# Nanobody replacements against a DUF3037 domain-containing protein

Target, a DUF3037 domain-containing protein: MTAVTPRLSYQYVVLRCVPRVDREEFVNVGVVLYCEATGFLQGAWHVDRERLRAFAPGLDLDQVCDALEFVEGVCAGDERAGAVAGQPLGQRFGFLKAPRSTVLQPGPVHGGLTRDPARQLERLVEQLVS

Starting nanobody, numbered sequentially along the chain: QVQLQESGGGLVQPGSSLRLSCAASGFTFEFFSMHWVRQAPGKGPEWVSIINWRGTYTNYATSVKGRFSISRDNPSKTLYLQMNSLRPEDSAVYYCARGPGFVAPTGPGLEYLQYRGQGTQVTVSS

The predicted pose of the binder on its target:
């Protein structure tokens, strides 16, 4: 008897580039998805330099990319994340839900069910960021 | 439709070098981490290396660290693996795979196989 792949609970946040907090304007630049059941904590990113430059001409795009690389390191649990690297996946996702730079802000936490977290992350980036 | 085409494999002697290439199309290459995965006959897939979306972070399986080097060229949508000091245990079909990246050496390698090409054979024998 072949086992059916279960639908698994996941959470995600969209990462927002916010050049000026007082204007409440942003452009989505990535997604981070957490699925505890499969040990999945990963992100995917889209930084369209021309779109961001038009949106915020004074924005330091290298600062945005550096902030995303830090988030990537927290997701992977590698040396880029410093002390956070040693924390369990759920705590690392909890860390990512709080703002860490003025230019890159997480949106609200959302949840859902999926049989394939990696495919779901791809769909979310295509749907919400691209 | 995601397409990945690996090339550059061959039959070489121990201690030799090879450079593998992976041509990508059908998706926005620069959005994603890329990986190399290998599979020897009768064995499960083994993760080899990751490079992140803009090429600023790399990591390797312990068995290849210091001998292999991953790189990417985002304008040409191409991923590379430089393999130096090749050993008989490196013999395998090598696949490139699209992320999102997963760095666990024993993680679900099947997801990487879903987003891979036909592979390129590397055989290291005397």
């Amino acid at each position: 008897m072949t086992a059916v792949t279960p639908r698994l609970s996941y959470q995600y946040v969209v990462l927002r580039c916010v050049p000026r907090v007082d204007r409440e304007e942003f452009v989505n630049v990535g997604v981070v998805l957490y699925c505890e059941a499969t040990g999945f904590l990963q992100g995917a990113w889209h930084v369209d330099r021309e779109r961001l430059r038009a949106f915020a001409p004074g924005l330091d795009l290298d600062q945005v990319c550096d902030a995303l690389e830090f988030v990537e390191g927290v997701c992977a649990g590698d040396e880029r994340a410093g002390a956070v690297a040693g924390q369990p996946l759920g705590q690392r996702f909890g860390f990512l839900k709080a703002p860490r730079s003025t230019v890159l802000q997480p949106g609200p936490v959302h949840g859902g069910l999926t049989r394939d977290p990696a495919r779901q992350l791809e769909r979310l980036v295509e749907q919400l960021v691209s | 439709q995601v397409q990945l085409q690996e090339s550059g494999g061959g039959l070489v002697q121990p201690g030799s070098s090879l450079r593998l290439s992976c041509a990508a199309s059908g998706f926005t290459f620069e959005f994603f981490s890329m990986h190399w995965v290998r599979q020897a006959p009768g064995k499960g897939p083994e993760w080899v290396s990751i490079i992140n979306w803009r090429g600023t972070y790399t990591n390797y399986a312990t068995s290849v660290k210091g001998r292999f080097s991953i790189s990417r060229d985002n304008p040409s949508k191409t991923l590379y693996l430089q393999m130096n000091s090749l050993r008989p245990e490196d013999s395998a079909v090598y696949y490139c795979a699209r992320g999102p990246g997963f760095v666990a050496p024993t993680g679900p390698g099947l997801e990487y196989l879903q987003y891979r090409g036909q592979g390129t054979q590397v055989t290291v024998s005397s």

Every structure and outcome here is a prediction, and none comes from a binding measurement.

## Round 1: F31A + T56S

Binder F31 in CDR1 rests against target H46, and binder T56 in CDR2 hydrogen-bonds to target E69. The variant scores below the starting design, which remains the running best. It has no reliable pose. Losing the aromatic ring may be the cause, but the two replacements are not tested separately.

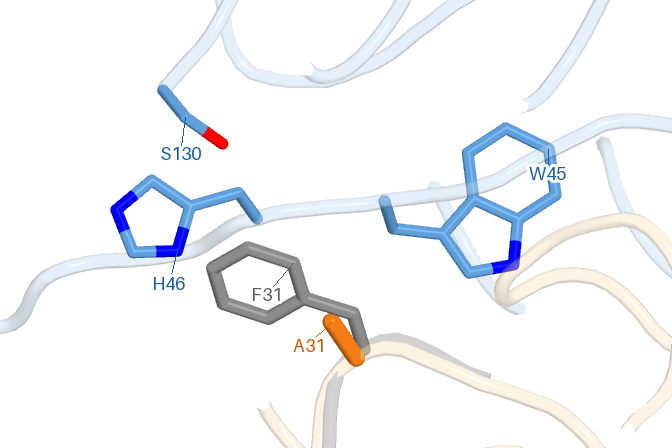
F31A on the earlier pose near target W45, H46 and S130, with the old side chain gray, the new one orange and target residues blue. The close-ups each come from a single predicted structure, whose polar contacts are dashed; the discussion ignores those that don't recur across predictions.

## Round 2: Y57L + Y115W

In CDR2, Y57 hydrogen-bonds to target D78 and lies against it and R80, while Y115 in CDR3 grazes target R119 and E122. Together the replacements are expected to hurt badly, and both are dropped. The binder cannot be placed with confidence. Y57L is the likelier cause, since leucine offers neither tyrosine's hydroxyl nor its flat ring.

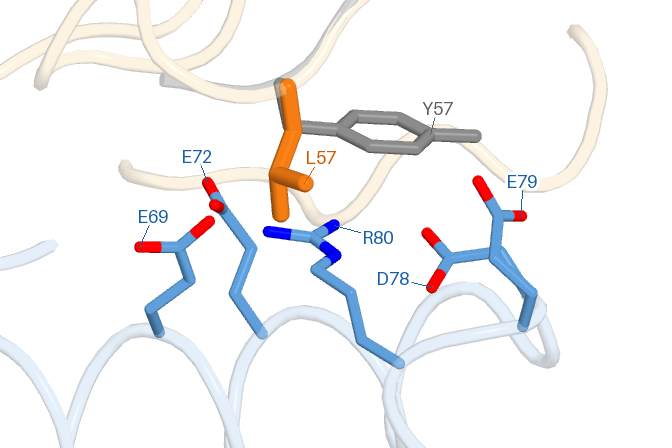
Y57L on the earlier pose, near target D78, E79 and R80.

## Round 3: F31H

Histidine replaces the binder ring that meets target H46. The result scores about level with the running best and is not kept. The pose changes, with H31 packing against and hydrogen-bonding to target R49. A polar ring seems to trade one contact for another without gain.

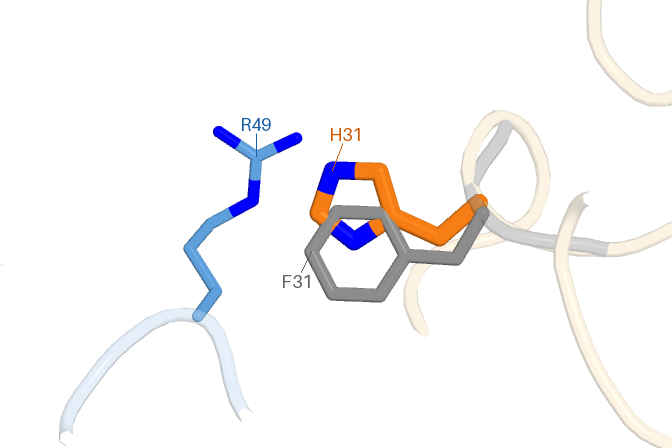
F31H beside target R49, with the old binder laid onto the new pose.

## Round 4: F102L + Y115R

Both CDR3 residues make only light contact, F102 with target Q42 and Y115 with target R119 and E122. The pair is expected to make little difference, and the running best stands. Neither new side chain holds a steady target contact, suggesting that these positions contribute little in this design.

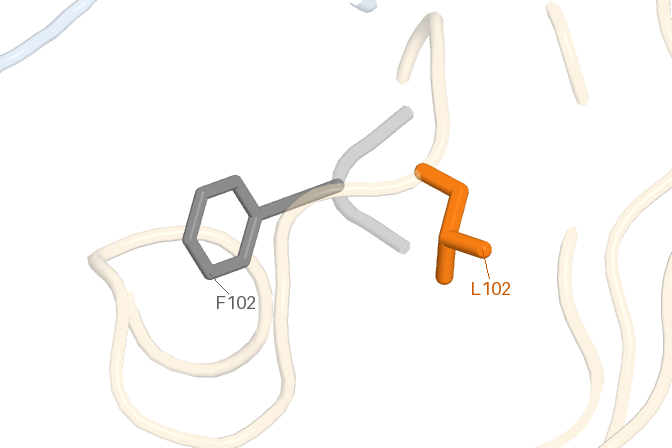
F102L with the old binder laid onto the new pose and no target residue close enough to draw.

## Round 5: F31V + R54Q

Binder F31 touches target H46, and R54 in CDR2 lies on target C65 while forming salt bridges with target D66 and E69. This variant scores far below the running best and is discarded. No dependable pose emerges. Neutral glutamine cannot form those salt bridges, a plausible cause, though losing the F31 ring may also matter.

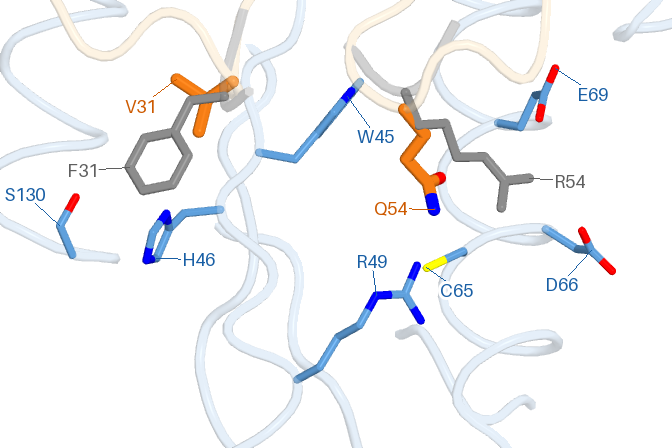
F31V + R54Q with target H46, C65, D66 and E69.

## Round 6: W53K

W53 in CDR2 sits against target W45, V47, C65 and L68. Lysine here is expected to hurt greatly, so tryptophan stays. The pose becomes uncertain, probably because this hydrophobic patch suits a broad ring and makes burying a charge costly.

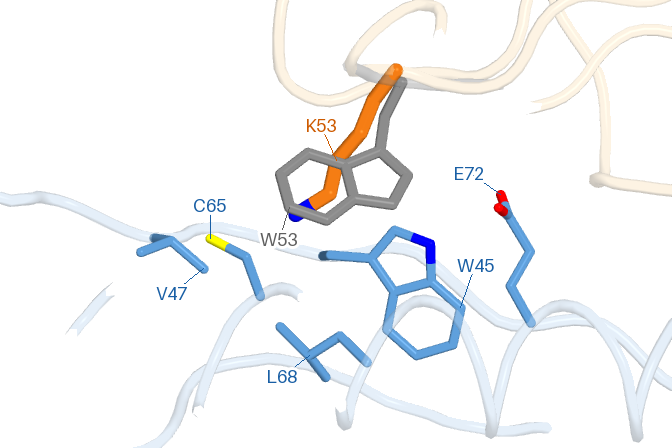
W53K on the earlier pose, among target W45, V47, C65 and L68.

## Round 7: T56S + V103P

Binder T56 hydrogen-bonds to target E69, and V103 in CDR3 brushes target A76. The pair scores above the starting design and becomes the running best. S56 keeps the hydrogen bond, P103 packs against target D78, and binder Y57 gains contact with target E79. Proline may settle CDR3 into a useful shape, although neither replacement can be credited alone. Serine's acceptance here also hints that F31A is the problem in round 1.

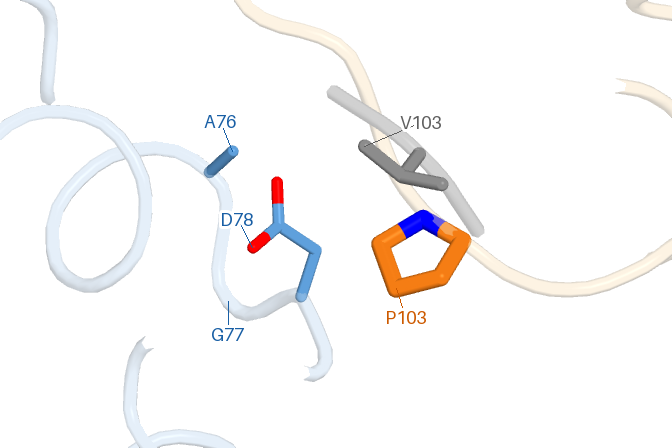
V103P near target A76, G77 and D78, with the old binder laid onto the new pose.

## Round 8: T28F + E30D

In CDR1, T28 only just reaches target E126, and E30 skims target W45. These replacements are expected to help, and both join the running best. F28 packs against target E126 and S130, D30 lightly touches target W45 and H46, and binder Q114 picks up target A118. The larger ring plausibly covers more surface, but its effect is not separated from that of E30D.

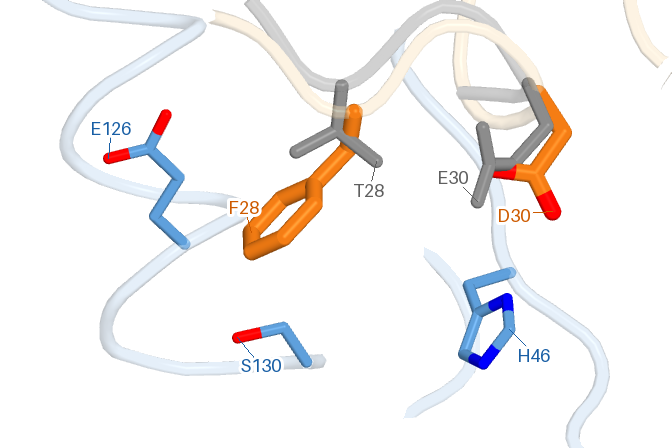
T28F + E30D with target H46, E126 and S130.

## Round 9: N52Q + F102D

N52 in CDR2 packs against and hydrogen-bonds to target E72, while binder F102 now grazes target A76. Scoring far below the running best, the variant is set aside. It yields no trustworthy pose. Glutamine may be too long for the hydrogen bond, and aspartate may be repelled by this acidic surface.

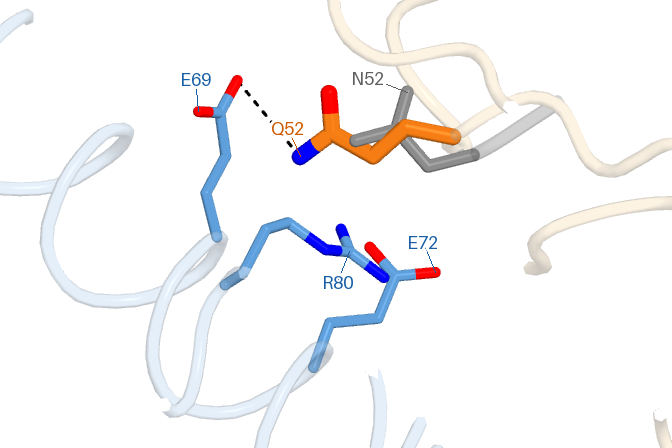
N52Q with target E69, E72 and R80.

## Round 10: Y57D

Binder Y57 now lies along target D78, E79 and R80, hydrogen-bonding to E79. The replacement is expected to hurt severely and is not kept. The binder has no well-defined placement, probably because aspartate removes the ring's packing and puts a negative charge beside acidic residues.

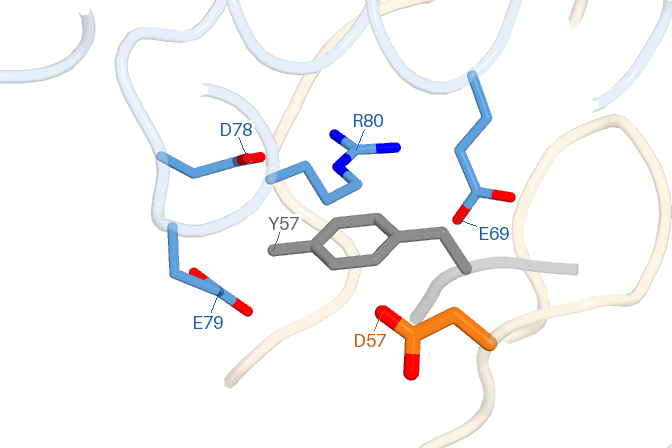
Y57D with target E69, D78, E79 and R80.

## Round 11: P103S + Y115A

In the running best, P103 brushes target A76 and G77, and Y115 brushes target R119 and E122. The variant scores below that design, so both residues stay. S103 packs against and hydrogen-bonds to target Q42, while A115 has no stable contact. Binder P100 and F102 gain packing on target A118 and E72 respectively, but binder F32 loses target A44 and binder S33 loses its hydrogen bond to E72. Removing proline may let the loops shift into a poorer overall fit, though Y115A could contribute.

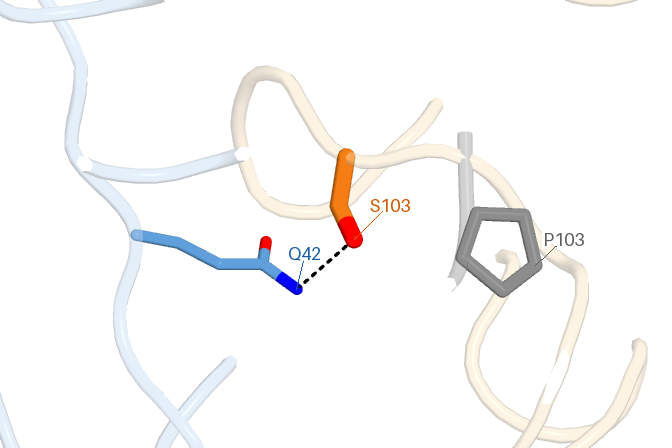
P103S beside target Q42, with the old binder laid onto the new pose.

## Round 12: F28I + S33A

In CDR1, F28 covers target E126 and S130, and S33 hydrogen-bonds to target E72. The combination is expected to hurt and is dropped. I28 retains only the E126 contact, and A33 scarcely reaches E72. Reduced packing, the lost hydrogen bond or both could be responsible.

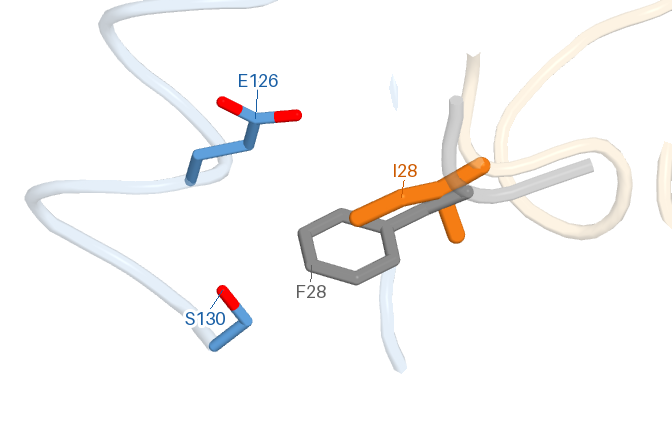
F28I with target E126 and S130.

## Round 13: S33P

Proline replaces the binder serine that hydrogen-bonds to target E72. This design scores above the running best and takes its place. P33 makes no steady target contact, so contacts do not explain the gain. Its rigid backbone may support the shape of CDR1 enough to outweigh the lost bond.

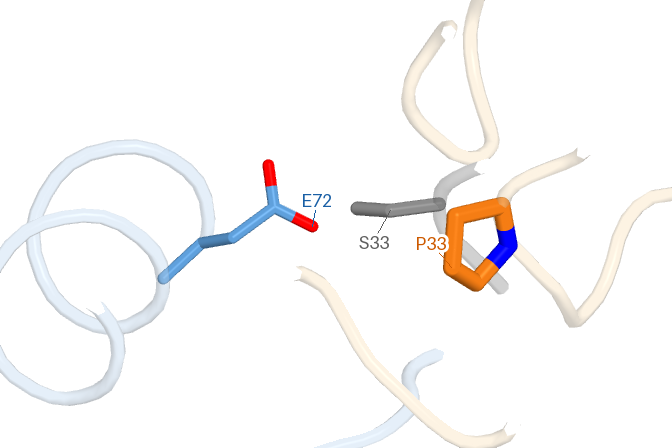
S33P with target E72.

## Round 14: F102V + A104L

In CDR3, F102 now packs against target E72, and A104 grazes target A76. The pair scores far below the running best and is discarded. V102 only brushes A76, L104 finds no lasting contact, and binder F32 loses its packing on target E122. The F102 ring may matter more now than in round 4, or the bulkier L104 may disturb the loop.

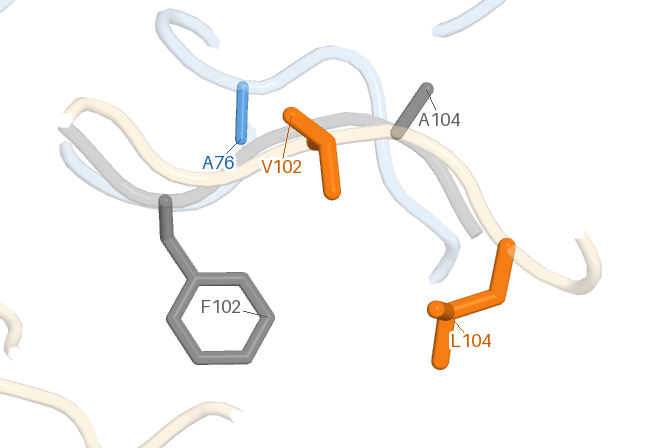
F102V + A104L near target A76, with the old binder laid onto the new pose.

## Round 15: G109Q

G109 in CDR3 has no consistent contact with the target. Glutamine is expected to hurt, so glycine stays. Q109 makes no steady contact either, leaving the result unexplained at the interface. The loop may need backbone angles that glycine adopts more easily.

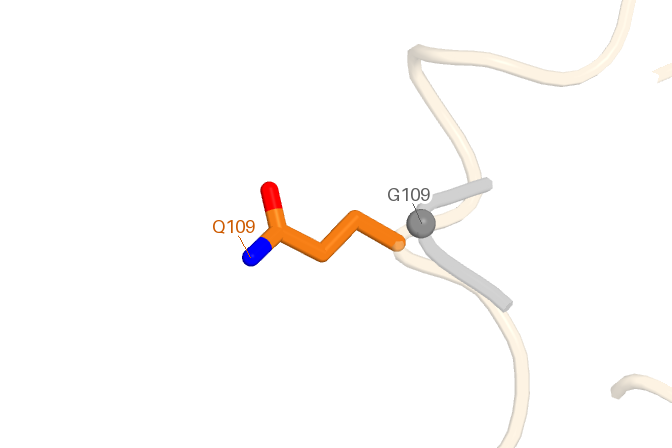
G109Q with the old binder laid onto the new pose and no target residue near enough to show.

## Round 16: N52H + W53M

Binder N52 hydrogen-bonds to target E72, and neighbouring W53 lies against target W45, L68, E69 and E72. The variant scores far below the running best and is not carried forward. No convincing pose is found. Histidine may not reproduce asparagine's bonding geometry, and methionine lacks tryptophan's broad face; either could account for the loss.

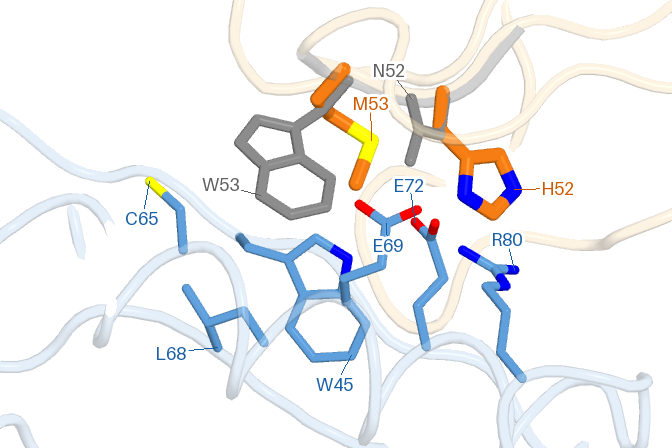
N52H + W53M on the earlier pose, near target W45, L68, E69 and E72.

## The design with T28F + E30D + S33P + T56S + V103P

The overall best comes from round 13. It scores far above the start and has a confidently predicted interface.

Final sequence: QVQLQESGGGLVQPGSSLRLSCAASGFFFDFFPMHWVRQAPGKGPEWVSIINWRGSYTNYATSVKGRFSISRDNPSKTLYLQMNSLRPEDSAVYYCARGPGFPAPTGPGLEYLQYRGQGTQVTVSS

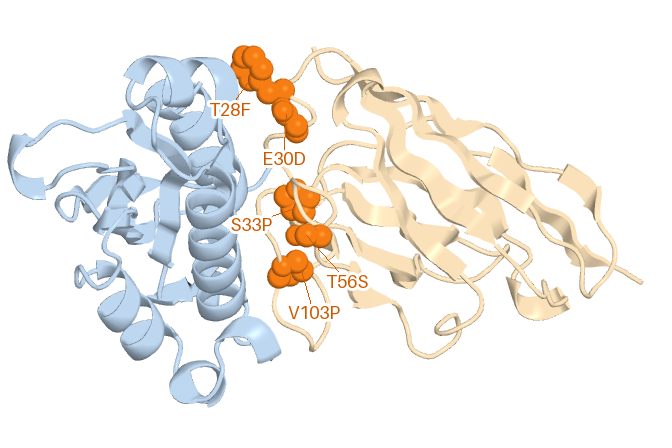
The final complex, with the target pale blue, the binder pale orange and side chains that differ from the start as orange spheres.

## What this target wants from a binder

The predictions favor a CDR2 that combines aromatic packing with partners for acidic side chains. Single replacements support W53 against target W45 and L68, and Y57 along target D78 to R80. Paired replacements suggest keeping a positive R54 for target D66 and E69, and the short amide of N52 for target E72. A small hydroxyl side chain at binder position 56 reaches target E69.

In CDR1, the favored design places F28 on target E126 and S130, F31 on target H46 and V125, and F32 on target A44 and the helix carrying E122. In CDR3, R98 forms salt bridges with target E122 and E126, and F102 meets target E72. Binder F32 and R98 are never replaced, so their roles rest on modelled contacts alone. Proline is favored at binder position 33 and, less certainly, at 103, perhaps for loop shape.

The predictions argue against exchanging the CDR2 rings for charged side chains and against glutamine at binder position 109. With weaker evidence, they also discourage neutralizing binder R54, shrinking aromatic residues that pack against the target, and adding negative charge beside its acidic patch.